An arginine on a strand of the target offers its positive charge to a nanobody, and an aspartate answers it with a salt bridge. That target is the allosteric (dimerisation) domain of a LeuA-type 2-isopropylmalate synthase protein from Nitrospiraceae. Every structure and binding outcome here is a computed prediction, and none comes from an assay.

Here is the target: MADRITLKSFHAASGTDQVPTATVELEIDGRTIVQTGTGDGPVDAVYRTIAAITQTKSTLLMYVVKAITGGTDAQGEVSVKVQEDGRTVSGHGADTDIIMASARAYLNALNKLLYLAGKQAQGEQKVNLI

And here is the starting nanobody: QVQLQESGGGSVQAGGSLRLSCVASGSSVSIIVMDWYRQAPGKQRELVAGINSDGNTNYGDFVKGRFTISRDNAKNTVYLQMDSLKPEDTAVYYCAALVRRRSGYLDTYWGHGTQVTVSS

Structure prediction before any mutation:
């Protein structure tokens, strides 16, 4: 299944004299949705904005950043765990921009939660047809 | 589960105005975004305007400030004010809603469409 939520663009800003902000553009099932939010840092601002756009009820349980060394470009890998209704999934993303890697990891996890929720809804539909 | 009903379409002369309405009804769900799309005969369906739960709006490039989307959360209704209408705006206009169900699933509901016809 193709991902239902994809990142089109984002802009994150922070500084010592301003609240971190993020403007995030997502595409969900062919619809473009843009929203701006704030957070305790640029990654947090991006995450909160994605959560607001998608209205996810999931909870972020773990956020881990690893440097991937080797080759000519250093990349970061981000792994997250999110939980919704007792289900825990992992999401992964990599990029030379750690904020981008973080956004990819979070969306990867959210798309997995959507896939699982879709399977449950199909099961519920079959039961209702009895 | 969610039903969308468009209204306000009709015929108007070029340069005129119409206001479309879309009322959402049904089970309690989280509406992420409500959109207006349009489709003229022989053309692909294209986005006209969208408004998310935060009130942020976006418009198709062809709108160029002529249309305004707004909503009334108390009535669960979105509006499309269409000004300076042109014959090329003739199309069936559809309301659509992206919703988050209680199961966590994202689903899209579509209205049946309302015809807008703009005469020269």
């Amino acid at each position: 299944m193709a991902d239902r939520i994809t990142l089109k663009s984002f802009h994150a800003a922070s500084g010592t004299d301003q609240v971190p902000t993020a403007t995030v553009e997502l595409e969900i099932d062919g619809r473009t949705i843009v929203q701006t939010g704030t957070g305790d840092g640029p990654v947090d601002a991006v995450y909160r904005t994605i959560a607001a756009i998608t209205q996810t009820k999931s909870t972020l349980l773990m956020y881990v950043v690893k440097a991937i060394t080797g080759g000519t470009d250093a990349q970061g890998e981000v792994s997250v765990k999110v939980q919704e209704d007792g289900r825990t999934v992992s999401g992964h993303g990599a990029d030379t921009d750690i904020i981008m890697a973080s956004a990819r990891a979070y969306l990867n996890a959210l798309n997995k939660l959507l896939y699982l929720a879709g399977k449950q809804a199909q099961g519920e539909q079959k039961v209702n047809l009895i | 589960q969610v039903q969308l009903q468009e209204s306000g379409g009709g015929s108007v002369q070029a340069g005129g105005s119409l206001r479309l309405s879309c009322v959402a009804s049904g089970s309690s769900v989280s509406i992420i975004v409500m959109d207006w799309y349009r489709q003229a005969p022989g053309k692909q369906r294209e986005l006209v305007a969208g408004i998310n739960s935060d009130g942020n709006t976006n418009y198709g490039d062809f709108v160029k400030g002529r249309f305004t989307i707004s909503r009334d959360n108390a009535k669960n209704t979105v509006y499309l004010q269409m000004d300076s209408l042109k014959p090329e705006d003739t199309a069936v206009y559809y309301c659509a809603a992206l919703v988050r169900r209680r199961s966590g699933y994202l689903d899209t509901y579509w209205g049946h469409g309302t015809q807008v016809t703009v005469s020269s």

We number each chain sequentially, without an antibody scheme, so our arginine is target Arg31 and its partner is binder Asp35 in CDR1. CDR2 lies along target Thr32 to Gln35, while CDR3 reaches the helix bearing target Leu114 and Ala117. Each round is compared with the working design, the best so far.

We begin in CDR1 with I32V, and predicted binding is reduced. The isoleucine rests against target Thr54 and Gln55, whereas the valine variant cannot be placed reliably. Valine is one carbon smaller, so it may leave that patch underfilled. We keep isoleucine.

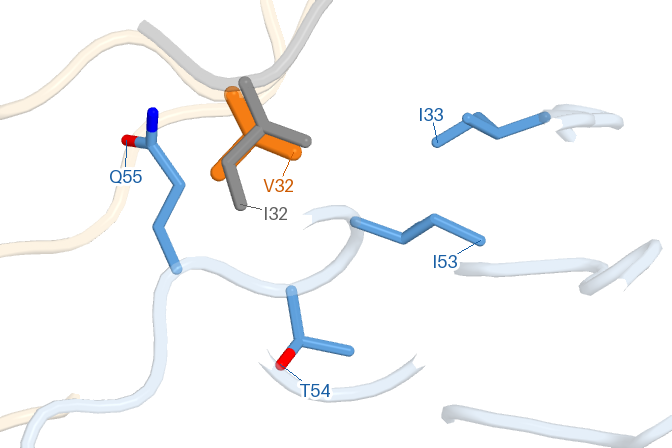
I32V is shown near target Ile33, Thr54 and Gln55, with the old side chain gray, the new one orange and target residues blue. Each close-up shows one of several predicted models, with close polar atoms joined by dashes; a bond that most other predictions lack is treated as absent in the text.

Next, G104E and T108L go into CDR3 together and reduce predicted binding. Binder Gly104 grazes target Glu84, Leu114 and Ala117, and binder Thr108 hydrogen-bonds to target Arg31. The variant has no dependable pose. Glutamate could repel Glu84, and a leucine side chain cannot hydrogen-bond, but we cannot separate these effects. Neither substitution stays.

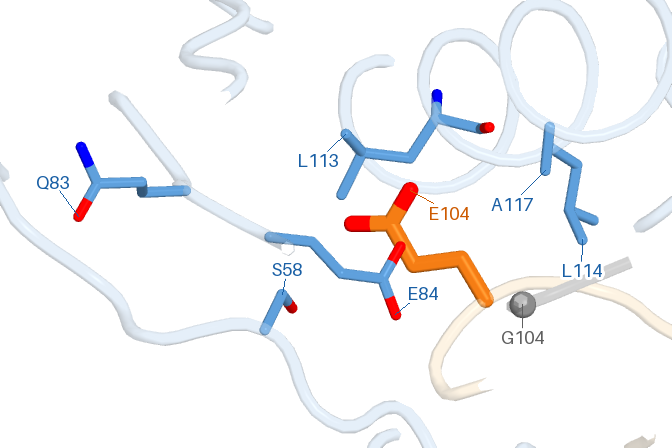
G104E is laid onto the earlier pose near target Glu84, Leu114 and Ala117.

With I31D in CDR1, predicted binding is reduced. Binder Ile31 hydrogen-bonds to target Gln55 through its backbone, which aspartate could also do, yet the variant's placement is uncertain. The contacts do not explain this one, and isoleucine remains.

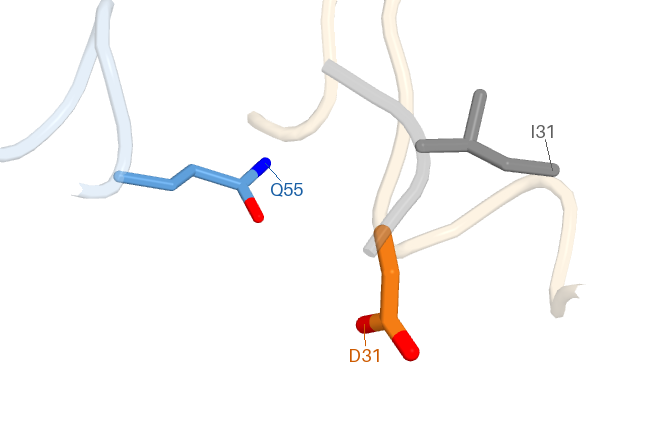
I31D is overlaid on the earlier pose beside target Gln55.

Now we pair L98F with L106V in CDR3, and predicted binding is reduced. Binder Leu98 leans on target Ile28 and Arg31. Binder Leu106 meets target Leu114, and its backbone hydrogen-bonds to target Arg4. No convincing arrangement emerges for the variant. The ring may be too bulky, the valine too short, or both, and we retain the leucines.

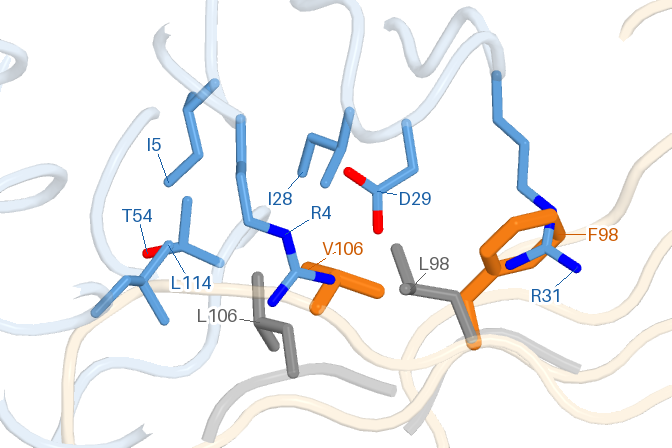
L98F and L106V are laid onto the earlier pose among target Arg4, Ile28, Arg31 and Leu114.

L106W, on its own, reduces predicted binding. In place of leucine's defined contacts with target Arg4 and Leu114, we get an unresolved interface. Tryptophan is also hydrophobic, so its size or shape is the likelier problem. The working design stands.

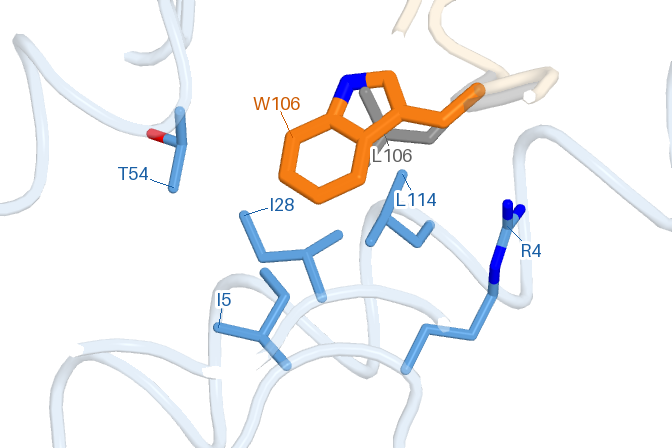
L106W appears with target Arg4, Ile5, Ile28 and Leu114.

Over in CDR2, N52D leaves predicted binding reduced. The asparagine hydrogen-bonds to target Gln35 and the backbone of target Val34. The variant gives no trustworthy pose, but chemistry suggests a reason: aspartate has nearly the same shape and lacks the amide group that can donate a hydrogen bond. Asparagine stays.

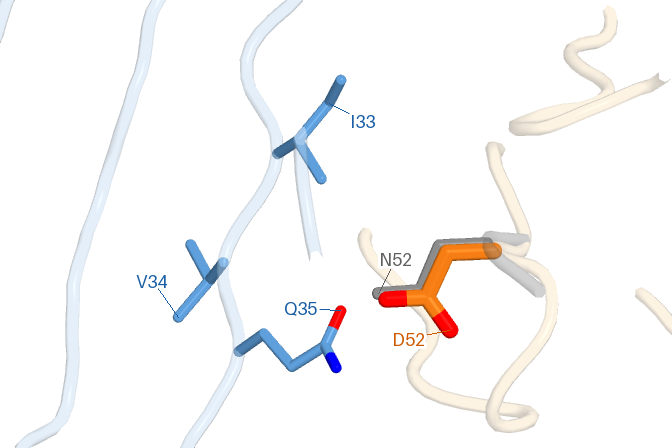
N52D is superimposed on the earlier pose alongside target Ile33, Val34 and Gln35.

The next round brings S103G in CDR3, and predicted binding is improved. Serine only brushes target Asp85, Ala117 and Ala121, and glycine is similarly light against target Asp85, Arg87 and Ala117. Those contacts say little, though glycine's flexible backbone may let the loop settle more comfortably. S103G enters the working design.

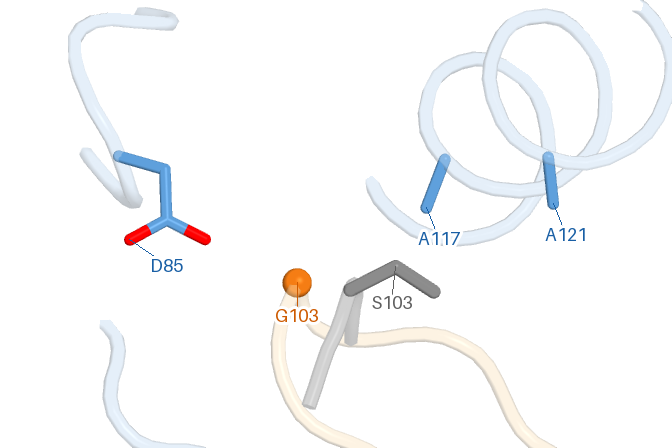
S103G is shown with target Asp85, Ala117 and Ala121.

Next door, with G104N, predicted binding is greatly reduced. This glycine skims target Glu84, Asp85, Leu114 and Ala117, and the asparagine variant finds no reliable seat. Taken with the earlier glutamate, this suggests little room for a side chain, or a backbone bend that needs glycine. We keep it.

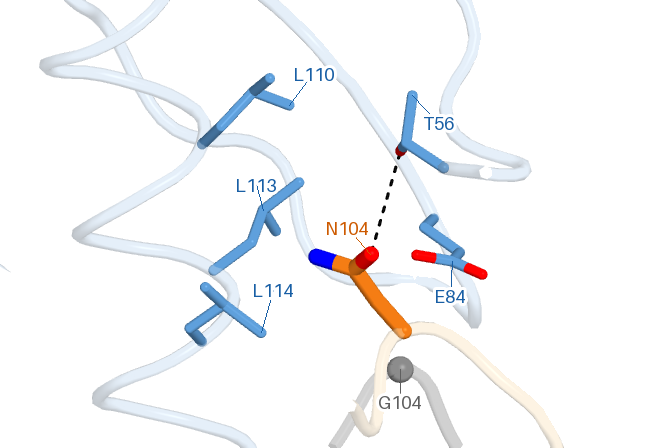
G104N appears among target Thr56, Glu84, Leu113 and Leu114.

Back in CDR2, N58K improves predicted binding. The asparagine initially hydrogen-bonds to the backbone of target Thr32, but by this stage it has no consistent partner. Lysine lightly touches target Arg31 and Thr32, while binder Tyr105 gains contact with target Ala121. Lysine beside arginine is hardly a charge match, so the benefit may be indirect, perhaps a shift in how the binder sits. We carry N58K forward.

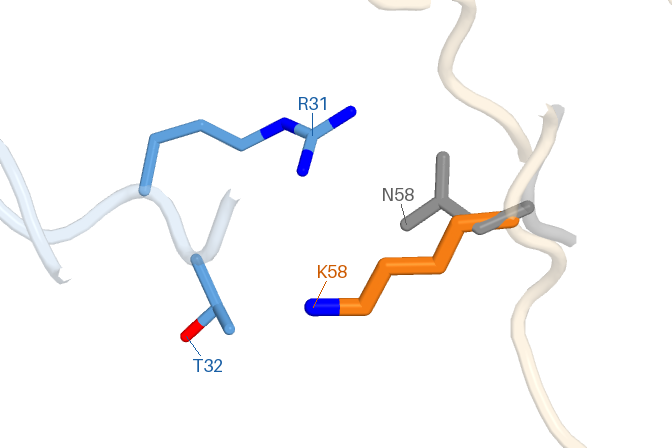
N58K is drawn beside target Arg31 and Thr32.

Then comes T108D in CDR3, and predicted binding is sharply reduced. The threonine makes no persistent target contact in the current working design, and the variant cannot be positioned with confidence. Repulsion from nearby target Asp29 is possible, although the contacts do not establish it. Threonine remains.

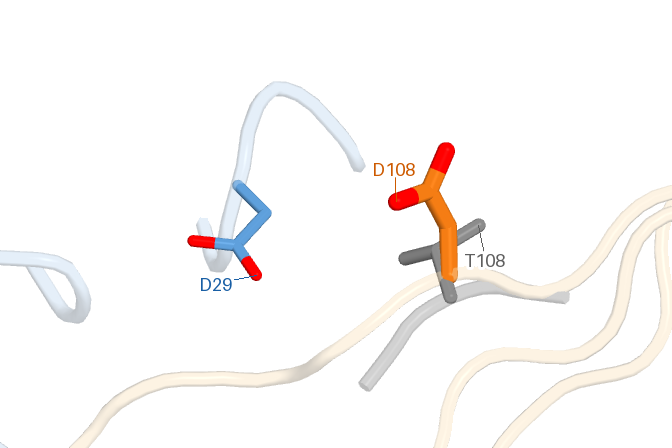
T108D is laid onto the earlier pose near target Asp29.

For V99A, also in CDR3, predicted binding is improved. Neither valine nor alanine steadily engages the target, and binder Ser30 even loses a hydrogen bond to target Gln55. The contacts cannot account for the gain, and an effect on loop shape is only a guess. V99A joins the working design.

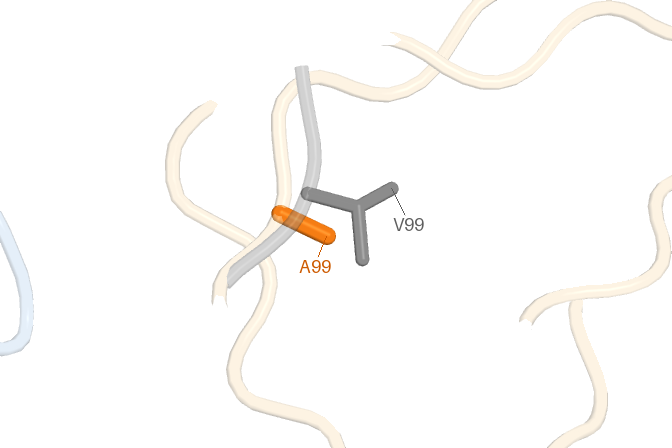
V99A is shown with no target residue close enough to draw.

Y105F leaves predicted binding essentially unchanged. Either ring at this CDR3 position lies against target Ala117 and Ala121, which suggests that tyrosine's hydroxyl adds little on this nonpolar helix face. We stay with tyrosine.

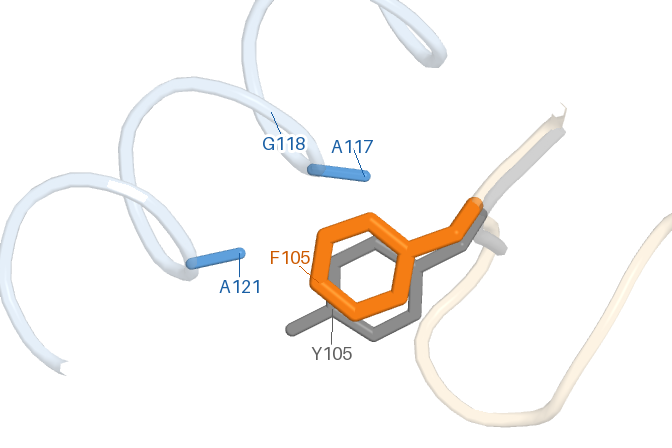
Y105F appears beside target Ala117, Gly118 and Ala121.

When G50Y goes into CDR2, predicted binding is reduced. Glycine scarcely reaches target Arg31, whereas tyrosine hydrogen-bonds to the backbone of target Thr32. Arg31 also gains packing from binder Leu98 and a hydrogen bond from binder Thr108, and is relieved of the nearby charge of binder Lys58. All that sounds favorable, so the contacts leave the outcome unexplained. The ring might introduce strain, and glycine stays.

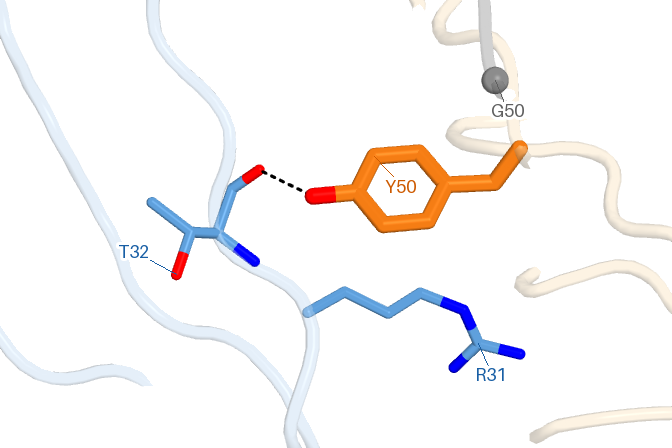
G50Y is drawn with target Arg31 and Thr32.

Together in CDR3, L98I and R100K improve predicted binding. Leucine at this stage contacts target Ile28, while isoleucine reaches target Arg31 too. Binder Arg100 lies against target Gln55 and Thr56, hydrogen-bonds to the Gln55 backbone and forms a salt bridge with target Glu84. Lysine trades these for a hydrogen bond to the backbone of target Thr54. Meanwhile, binder Leu106 gains packing against target Arg4. A snugger loop may outweigh the lost salt bridge, but neither substitution can take the credit alone. Both are kept.

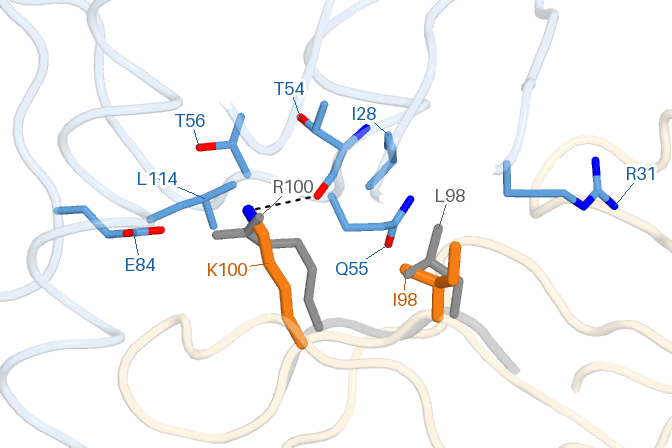
L98I and R100K are shown among target Ile28, Arg31, Thr54, Gln55 and Glu84.

With L106R, predicted binding is greatly reduced. Leucine now nestles against target Arg4 and Leu114, still with its backbone hydrogen bond to Arg4, while the arginine variant has no credible pose. A long, positive side chain probably sits poorly between another arginine and a hydrophobic patch. We retain leucine.

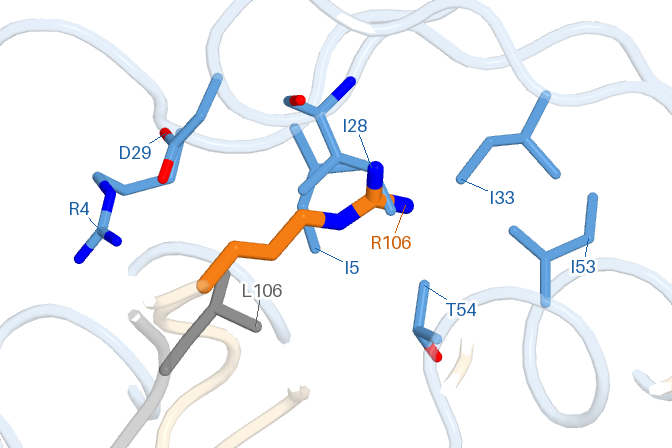
L106R is overlaid on the earlier pose near target Arg4, Ile5, Ile28 and Asp29.

The best design overall therefore carries N58K, L98I, V99A, R100K and S103G. Its predicted binding is greatly improved over the start, and its interface is modelled with confidence.

Here is its sequence: QVQLQESGGGSVQAGGSLRLSCVASGSSVSIIVMDWYRQAPGKQRELVAGINSDGNTKYGDFVKGRFTISRDNAKNTVYLQMDSLKPEDTAVYYCAAIAKRRGGYLDTYWGHGTQVTVSS

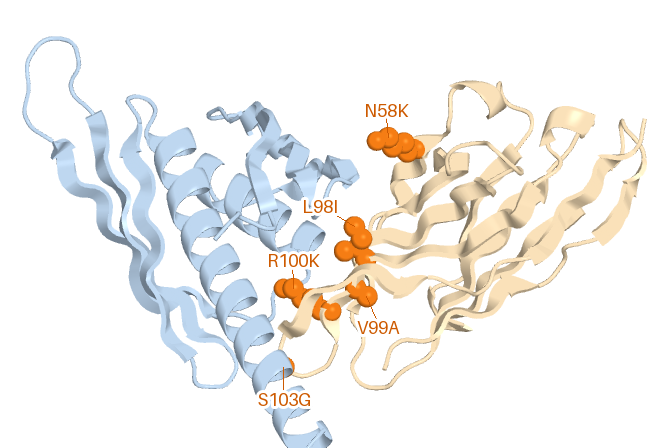
The final complex has the target in pale blue, the binder in pale orange and the side chains that differ from the start as orange spheres.

So what does this target want? The predictions favor an aliphatic center, with binder Ile32, Val33 and Ile98 covering target Ile28, Arg31, Ile33 and Thr54, and an acid at binder position 35 to pair with Arg31. Along the target strand they favor neutral amides, with binder Asn52 and Asn56 hydrogen-bonding to the backbone of target Val34.

In CDR3, they favor leucine at 106 against target Arg4 and Leu114, an aromatic ring at 105 on the helix, and glycines at 103 and 104, the former ending up with a backbone hydrogen bond to target Arg87. Binder Lys100 reaches the target backbone and is supported only in company with Ile98, while binder Lys58 and Ala99 help for less evident reasons.

The predictions disfavor aspartate at binder positions 31, 52 and 108, shortening 32 to valine, enlarging the glycines at 50 and 104, and putting a large ring or a positive charge at 106. On this surface, fit appears to matter more than simply adding contacts.